The target was a helix-turn-helix transcriptional regulator from Sphingomonadaceae.

Target sequence: MAGRARQLIARNVRALREARRMTQEDLAGEAEVDRSYISEIENAHFSVSADLVEKLADVFGVEIYEMFHPDTAENAKHASLG

Starting antibody Fv, numbered sequentially along each chain: VH: QVQLQESGPGLVKPSETLSLTCTVSGGSMRFILFRWGWIRQPPGKGLEWIGSINYRGTAYYNPSLKSRVTISVDTSKNQFSLKMNSMTAADTAVYYCAREVVLRFRLRGRRIILVVQYWGQGTLVTVSS VL: QSALTQPPSVSGAPGQRVAISCTGSSANIGGGNDVHWYQQLPRTAPKLLIYGNSKRPSGVPDRFSGSQSGTSASLVITGLQPEDEADYFCQSLDSSGTNIVFGTGTKVTVL

In silico complex, binder last:
């Protein structure tokens, strides 16, 4: 089972991406990484570097600590214009 | 769902200060992508953005109003407020509180997407002696 | 000029198509700021209708569509219905990229 930090990042990245109606390819393009990295992050399949977490925070416009925050996924869902 | 409710006096005398509070329910204010805003509409006229504030206290103001406007936030009370000094008859309007959402689709373009997601029902403020 | 310019009014018969322009400058819309649209029914608060130039929030019928080109944007209503009679406002950001600017508003009248 993936560790708690990895699970939080996975959940938050997916929620932040979906709230903006971005595909994984869209996010990969904005973050300048392969789409496979986004897929692996969202499935909690490997440890994400601090630099990549910072880059994703910059793409989403959130604070770096919010990438690890337990409430971010729910807040992101509420930001959705659905 | 998030709900926004304005409260404050409906009548203000000329030269006095308007004080309005917006109470937020049905959700947390503590997310950097939310901005808590004030927008007004004089009767029969258009919308004028006054300003907004995020939960950390960073405020943004309409430059034409900035000298007499203060917006503040108190997340412990789920409230944010508007103070506007030196009211005149021209300030008679319906005042809305609002939740603005920052959406970033393309960061390399440097421009954010900022949209007003939810509006309060509005409160009429009349400036009259 | 800081406000975005809209025609004061447009009208159409039920079933017709109306278009509302929103004209800015290189400092706002032309500077890469998206355009959003709000519908304000009589005596109610505005409601988000279109965001990101052309995207519809959940619940907005597809007869409402938006587009942006250059320094201007357009909202199109097809199949005009009596309940579409309302004020419509465009919105973007100013040259700073952080301050909200509304359009002057357009009253749509259904004949």
């Amino acid at each position: 089972m993936a560790g708690r930090a990895r699970q939080l990042i996975a959940r938050n990245v997916r929620a932040l991406r979906e709230a903006r109606r971005m595909t994984q390819e869209d996010l990969a393009g904005e973050a300048e990484v392969d789409r496979s990295y986004i897929s692996e992050i969202e499935n909690a399949h490997f440890s994400v570097s601090a630099d990549l977490v910072e880059k994703l925070a910059d793409v989403f416009g959130v604070e770096i600590y919010e990438m690890f925050h337990p409430d971010t996924a729910e807040n992101a869902k509420h930001a959705s214009l659905g | 769902q998030v709900q926004l409710q304005e409260s404050g006096p409906g009548l203000v005398k000329p030269s006095e200060t308007l004080s309005l509070t917006c109470t937020v329910s049905g959700g947390s204010m503590r997310f950097i992508l939310f901005r808590w805003g004030w927008i007004r509409q004089p009767p029969g006229k258009g919308l004028e953005w006054i300003g907004s504030i995020n939960y950390r206290g960073t405020a943004y103001y309409n430059p034409s109003l900035k000298s007499r406007v203060t917006i503040s936030v108190d997340t412990s009370k789920n409230q944010f407020s508007l103070k506007m000094n030196s009211m005149t008859a021209a300030d008679t309007a319906v005042y809305y509180c609002a939740r603005e959402v920052v959406l970033r689709f393309r960061l390399r373009g440097r421009r954010i997407i900022l949209v007003v997601q939810y509006w309060g029902q509005g409160t009429l403020v009349t400036v009259s002696s | 000029q800081s406000a975005l310019t809209q025609p004061p009014s447009v009208s159409g018969a039920p079933g017709q198509r109306v278009a509302i322009s929103c004209t800015g400058s290189s400092a706002n819309i032309g500077g890469g700021n998206d355009v959003h649209w709000y519908q304000q029914l009589p005596r109610t608060a505005p409601k988000l209708l279109i965001y990101g130039n052309s995207k519809r929030p959940s619940g907005v019928p597809d007869r409402f569509s938006g587009s942006q080109s250059g320094t201007s944007a357009s909202l199109v209503i097809t199949g005009l219905q009596p309940e579409d009679e309302a004020d419509y406002f465009c919105q973007s950001l100013d040259s700073s990229g952080t301050n909200i600017v509304f359009g002057t508003g357009t009253k749509v009248t259904v004949l």

Every structure and outcome described here was computed by a prediction model, and none was measured.

## Mutant 1: VH 30 and 117

The first mutant put glycine in place of VH Arg30 and leucine in place of VH Gln117. Arg30 had grazed target Asn75, while Gln117 had hydrogen-bonded to the backbone of target His78 and Ser80 and rested against Leu81.

Predicted affinity stayed about the same. Leu117 kept the Leu81 contact without the hydrogen bonds, suggesting that they added little. The starting design remained the running best.

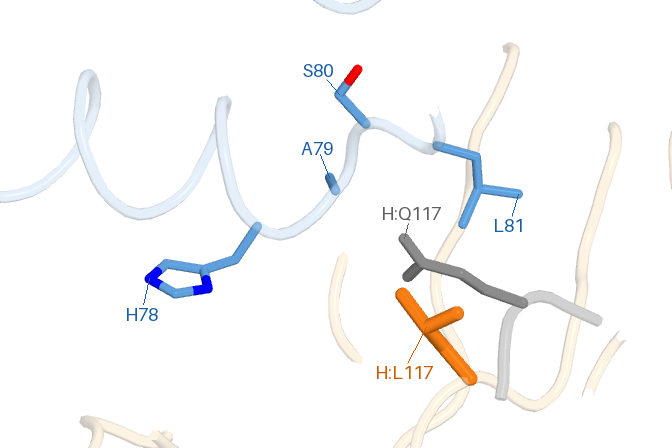
Leucine (orange) in place of VH Gln117 (gray), with target His78, Ser80 and Leu81 (blue). These views use one predicted model apiece and draw its polar contacts as dashes; only those that persist from model to model count as bonds in the text.

## Mutant 2: VH 107 and VL 55

Glycine went in place of VH Leu107, which had leaned on target Asp58, and glutamine in place of VL Lys55, which had brushed target Arg21.

This variant was predicted to bind better and became the running best. Both new residues made only faint contact, but VL Tyr51 gained a hydrogen bond to the backbone of target Gly82. Removing a greasy group from beside an acid, or a positive charge from beside an arginine, may have helped.

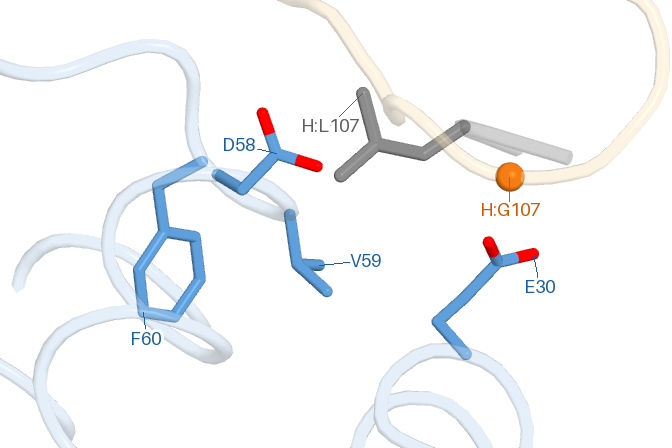
Glycine in place of VH Leu107, with target Glu30 and Asp58.

## Mutant 3: VH 32

Valine was tried in place of VH Ile32, which had touched target Val62, Glu63 and Glu66, its backbone hydrogen-bonding to Glu66.

The replacement seemed to hurt predicted binding badly. Valine kept only the Val62 contact, so it was probably too short for this site.

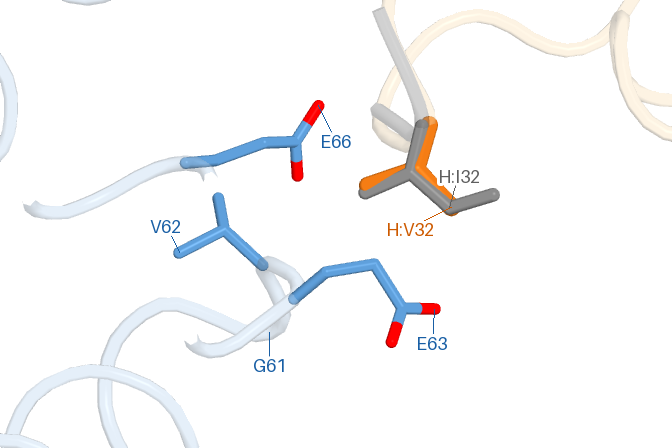
Valine in place of VH Ile32, with target Val62, Glu63 and Glu66.

## Mutant 4: VH 31, 33, 34 and 55

VH received leucine in place of Phe31, methionine in place of both Leu33 and Phe34, and phenylalanine in place of Tyr55. On the target, Phe31 had nestled against Val62, Glu66, Asn75 and Ala76, Leu33 against Val62, and Phe34 against Ala79. Tyr55 had hydrogen-bonded to target Tyr65.

Predicted affinity fell sharply, and the antibody could not be placed reliably. Losing two aromatic rings and a hydroxyl was a plausible cause.

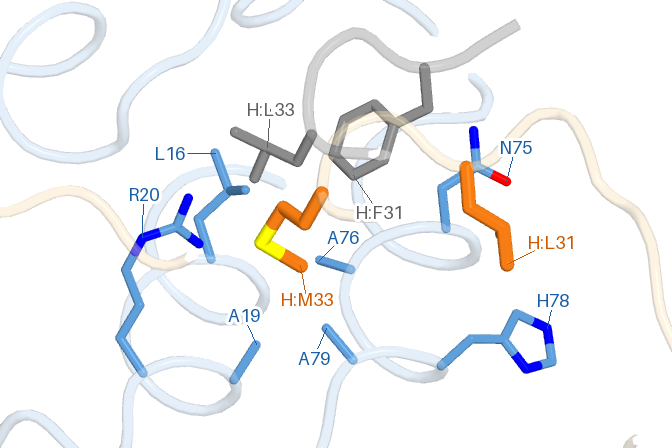
Leucine and methionine in place of VH Phe31 and Leu33, with target Leu16, Asn75 and Ala76.

## Mutant 5: VH 32, 56, 106 and 108

VH took lysine in place of Ile32, leucine in place of Arg56, tyrosine in place of Arg106 and glycine in place of Arg108. Ile32 had lain against target Val62, Glu63 and Glu66, and Arg56 had skimmed target Glu63 and Tyr65. Arg106 had paired with target Asp58 and touched Val59, while Arg108 had no steady partner.

The variant was predicted to bind far better and became the running best. Lys32 kept the backbone hydrogen bond and formed a salt bridge with target Glu63, which Leu56 also touched. Tyr106 covered target Met22, Glu30 and Val59, hydrogen-bonding to the Val59 backbone. Broader packing and the new charge pair may both have contributed.

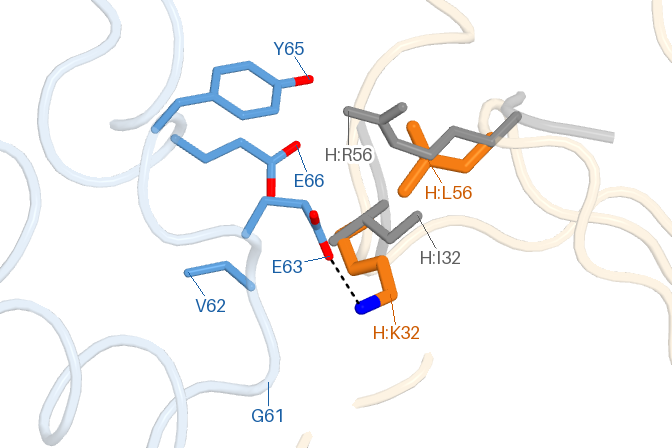
Lysine and leucine in place of VH Ile32 and Arg56, with target Val62, Glu63 and Glu66.

## Mutant 6: VH 31, 56, 101 and 104

This VH carried threonine in place of Phe31, tyrosine in place of Leu56, leucine in place of Val101 and lysine in place of Arg104. The first three had touched the target around Asn75, Glu63 and Ala79, respectively, and Arg104 had hydrogen-bonded to target Arg20 and Asp58.

The combination appeared very damaging to modelled binding. No trustworthy complex emerged to explain why, though threonine could hardly have covered the same surface as phenylalanine.

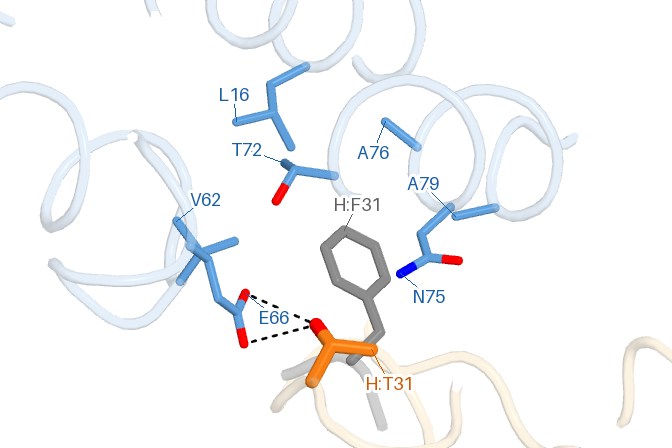
Threonine in place of VH Phe31, with target Val62, Asn75 and Ala76.

## Mutant 7: VH 32 and 117

Isoleucine went in place of VH Lys32, the salt-bridge partner of target Glu63, and leucine in place of VH Gln117, which had contacted target His78, Ser80 and Leu81.

Predicted affinity was essentially unchanged, and mutant 5 remained the running best. Ile32 held on to target Val62 and Glu66, and Leu117 to Leu81. The salt bridge alone therefore seemed unlikely to explain mutant 5's gain.

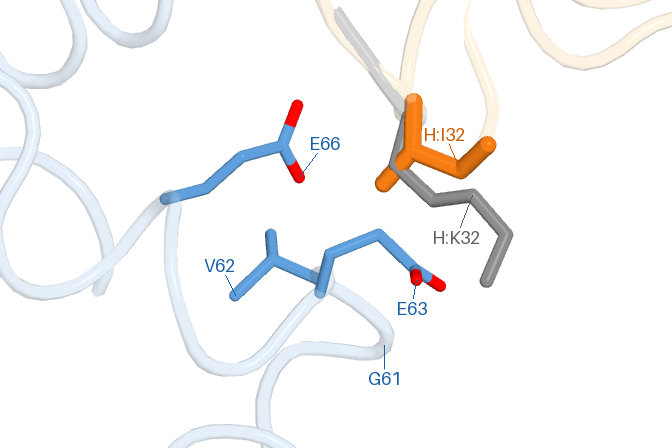
Isoleucine in place of VH Lys32, with target Val62, Glu63 and Glu66.

## Mutant 8: VH 105 and 110, VL 51 and 58

VH received leucine in place of Phe105, which had touched target Arg20, and lysine in place of Arg110, the partner of target Glu30. VL received methionine in place of Tyr51 and proline in place of Ser58. Tyr51 had hydrogen-bonded to target Arg21 and Gly82 and lain against Leu81, whereas Ser58 had only brushed the last two.

The variant was expected to bind far worse, and its placement was uncertain. Methionine's inability to replace the tyrosine's hydrogen bonds was one possible reason.

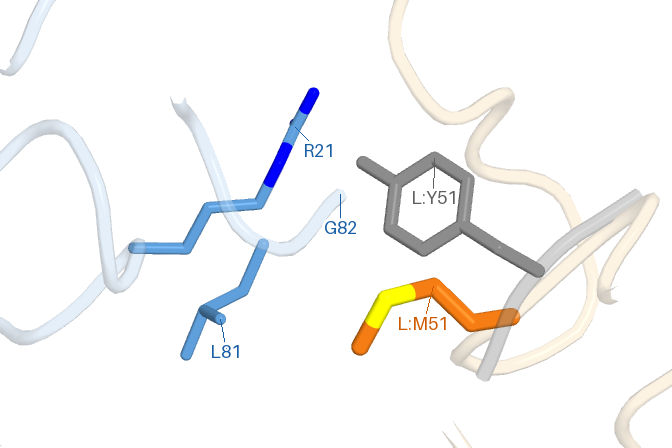
Methionine in place of VL Tyr51, with target Arg21, Leu81 and Gly82.

## Mutant 9: VH 110 and 115

Serine was put in place of VH Arg110, which had formed a salt bridge with target Glu30, and tyrosine in place of VH Val115, which had rested on target Leu81.

The pair seemed to weaken predicted binding greatly. The antibody shifted, Ser110 found no steady partner, and Tyr115 hydrogen-bonded to the Leu81 backbone. VH Phe31 also left target Asn75 and Ala76. Either the lost charge or the added bulk could have caused the shift.

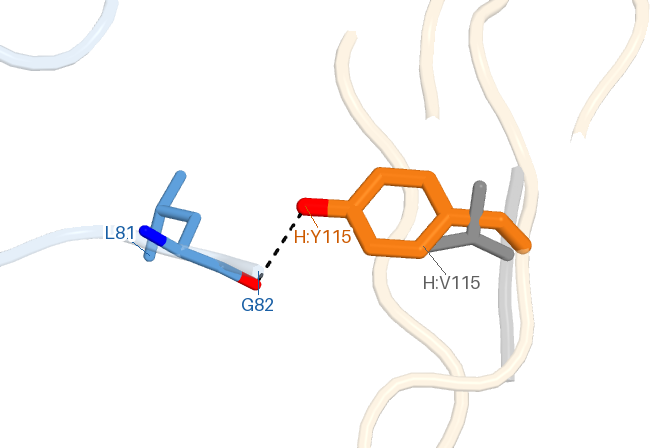
Tyrosine in place of VH Val115, superposed, with target Leu81 and Gly82.

## Mutant 10: VH 31 and 32

VH took tyrosine in place of Phe31 and arginine in place of Lys32, neighbours that together had contacted target Val62, Glu63, Glu66, Asn75 and Ala76.

Predicted affinity dropped steeply, with no dependable structure to inspect. Both replacements were conservative, so this patch may have had little room for larger polar groups.

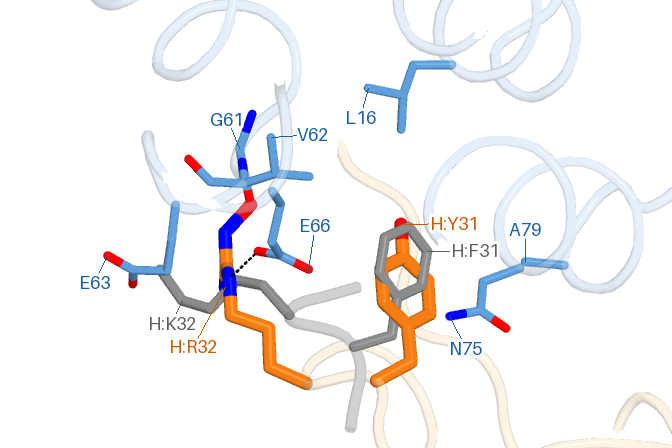
Tyrosine and arginine in place of VH Phe31 and Lys32, with target Val62, Glu63 and Asn75.

## Mutant 11: VH 31 and VL 57

Asparagine went in place of VH Phe31, which had linked the target's Val62 and Asn75 regions, and phenylalanine in place of VL Pro57, which had grazed target Leu81 and Gly82.

The variant bound far worse in the prediction. In a shifted complex, Asn31 hydrogen-bonded to the Asn75 backbone and Phe57 met Leu81, but VH Lys32 lost its bonds to target Glu63 and Glu66. The new contacts apparently could not compensate.

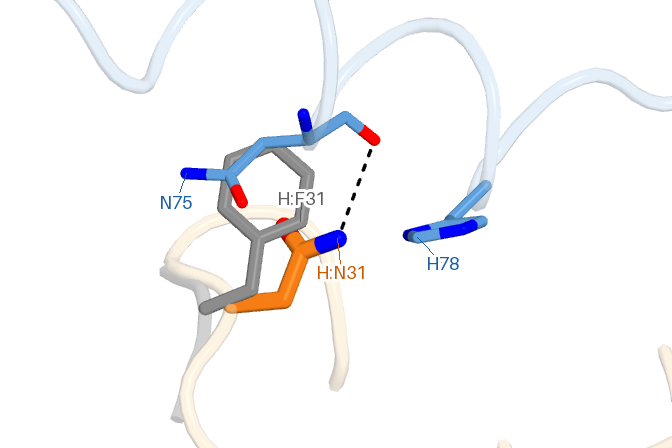
Asparagine in place of VH Phe31, superposed, with target Asn75 and His78.

## Mutant 12: VH 31, 101 and 103, VL 55

VH carried leucine in place of Phe31, isoleucine in place of Val101 and phenylalanine in place of Leu103, with tryptophan in place of VL Gln55. Their target partners had included Asn75, Ala79, Leu81 and Arg21, respectively.

Computed binding seemed to suffer heavily, and no convincing arrangement was found. Three larger side chains may have crowded the interface, or the missing Phe31 ring may have mattered more.

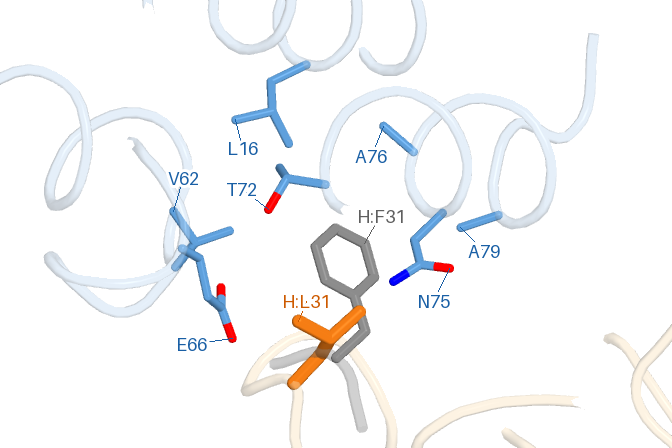
Leucine in place of VH Phe31, with target Val62, Asn75 and Ala76.

## Mutant 13: VH 33 and 34

Tryptophan was tried in place of VH Leu33, which had touched target Val62, and valine in place of VH Phe34, which had covered target His78 and Ala79.

Predicted affinity went far down, leaving the contacts uncertain. Both positions stayed hydrophobic, which suggested that size and shape mattered too.

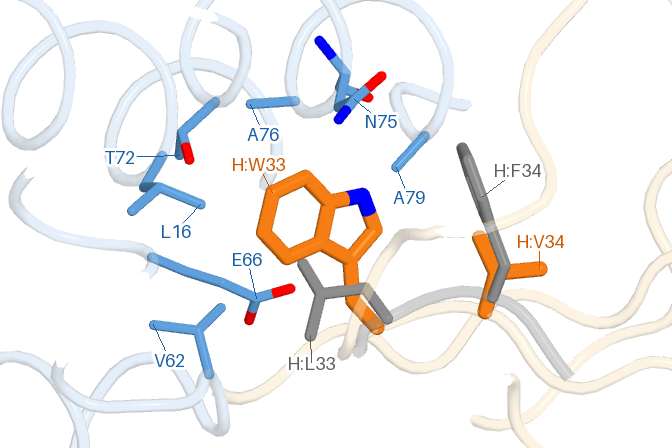
Tryptophan and valine in place of VH Leu33 and Phe34, overlaid on the earlier complex, with target Val62 and Ala79.

## Mutant 14: VH 31, 34, 101 and 105

VH received alanine in place of Phe31, methionine in place of Phe34, and arginine in place of both Val101 and Phe105. The first three had lined the target helix from Asn75 to Ala79, and Phe105 had touched target Arg20.

The variant was predicted to bind much more weakly and could not be positioned with confidence. It lacked three rings and added positive charge where target Ala79 and Arg20 seemed unlikely to welcome it.

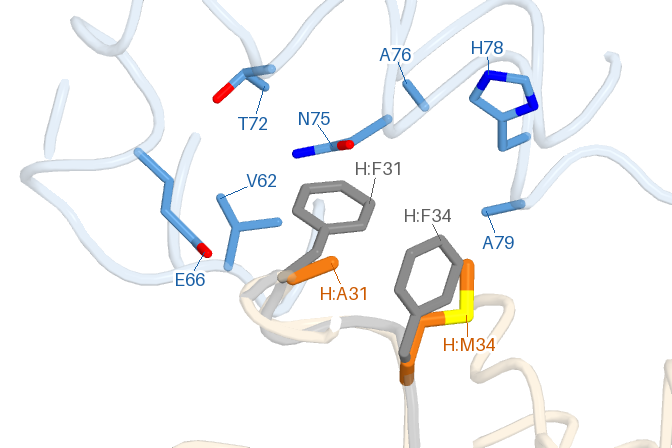
Alanine and methionine in place of VH Phe31 and Phe34, overlaid on the earlier complex, with target Asn75, His78 and Ala79.

## Mutant 15: VH 31, 56, 110 and 113

This VH had methionine in place of Phe31, arginine in place of Leu56, asparagine in place of Arg110 and leucine in place of Ile113. Their target contacts had included Asn75, Glu63, Glu30 and, faintly, Leu81, respectively.

The set looked severely harmful to predicted binding. No reliable structure showed why, although the lost ring and the lost partner for Glu30 were both candidates.

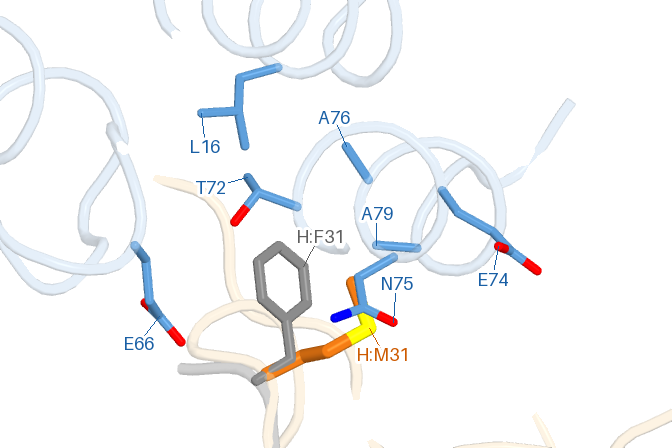
Methionine in place of VH Phe31, overlaid on the earlier complex, with target Glu66, Asn75 and Ala76.

## Mutant 16: VH 104

Still on the background of mutant 5, proline went in place of VH Arg104. The arginine had hydrogen-bonded to the backbone of target Asp58 and, through its own backbone, to target Arg20.

Predicted affinity went up, making this the running best. Proline kept the Arg20 bond and settled against target Phe60, while VH Phe31 reached target Leu16. Its rigid ring may have steadied the loop while supplying a nonpolar contact.

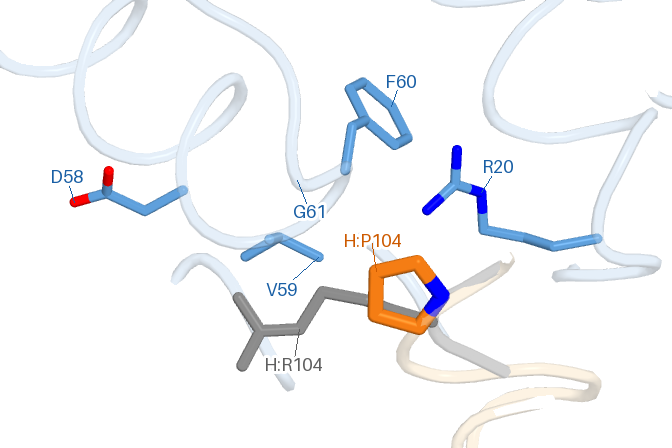
Proline in place of VH Arg104, with target Arg20, Asp58 and Phe60.

## Mutant 17: VH 32 and 104

Isoleucine returned in place of VH Lys32, which had paired with target Glu63, and arginine in place of VH Pro104, which had contacted target Arg20 and Phe60.

The variant was predicted to bind far worse. Ile32 still met target Val62 and Glu66, but Arg104 only grazed Arg20. Since isoleucine had been tolerated in mutant 7, losing proline seemed the likelier cause, though both replacements may have contributed.

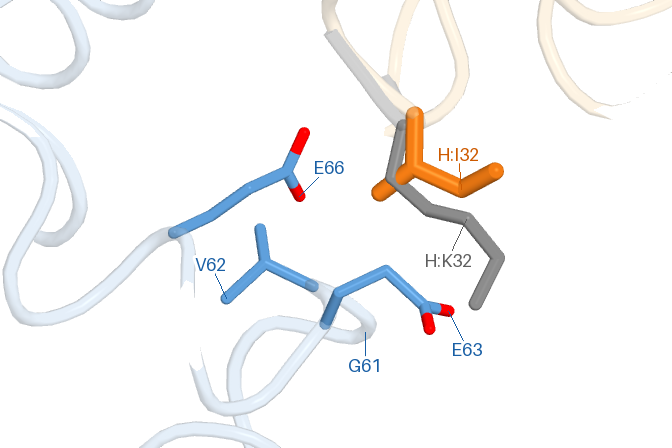
Isoleucine in place of VH Lys32, with target Val62, Glu63 and Glu66.

## What the predictions favored

Mutant 16 was the overall best, with far better predicted binding than the start. It carried forward VH Lys32, Leu56, Pro104, Tyr106, Gly107 and Gly108, and VL Gln55.

Final sequence: VH: QVQLQESGPGLVKPSETLSLTCTVSGGSMRFKLFRWGWIRQPPGKGLEWIGSINYLGTAYYNPSLKSRVTISVDTSKNQFSLKMNSMTAADTAVYYCAREVVLPFYGGGRRIILVVQYWGQGTLVTVSS VL: QSALTQPPSVSGAPGQRVAISCTGSSANIGGGNDVHWYQQLPRTAPKLLIYGNSQRPSGVPDRFSGSQSGTSASLVITGLQPEDEADYFCQSLDSSGTNIVFGTGTKVTVL

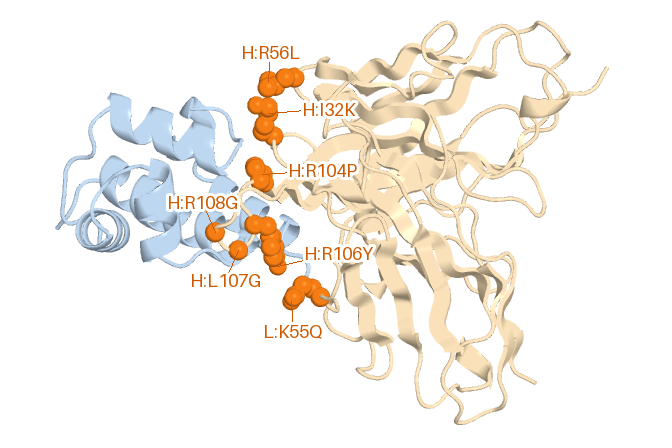
The final complex, with the target pale blue, the antibody pale orange and side chains differing from the start as orange spheres.

The predictions favored closely fitted hydrophobic side chains against target Val62 and the Asn75 to Ala79 helix, supplied by VH Phe31, Leu33, Phe34 and Val101. Every mutant lacking Phe31 fared far worse, although none changed it alone. VH 32 suited lysine or isoleucine, with a backbone hydrogen bond to target Glu66, and VH 104 favored proline beside target Phe60.

Around this core, the favored design enclosed target Leu81 with VH Leu103, VH Val115 and VL Tyr51, while VH 117 tolerated glutamine or leucine. Polar groups completed the interface: VH Arg110 paired with target Glu30, VH Tyr55 hydrogen-bonded to target Tyr65 and Glu66, and VL Tyr51 and Gln55 to target Arg21.

The clearest thing to avoid was shortening VH 32 to valine. With less certainty, because the replacements came in groups, the predictions also argued against resizing the core hydrophobic residues, making them polar, or giving up VH Arg110 or VL Tyr51.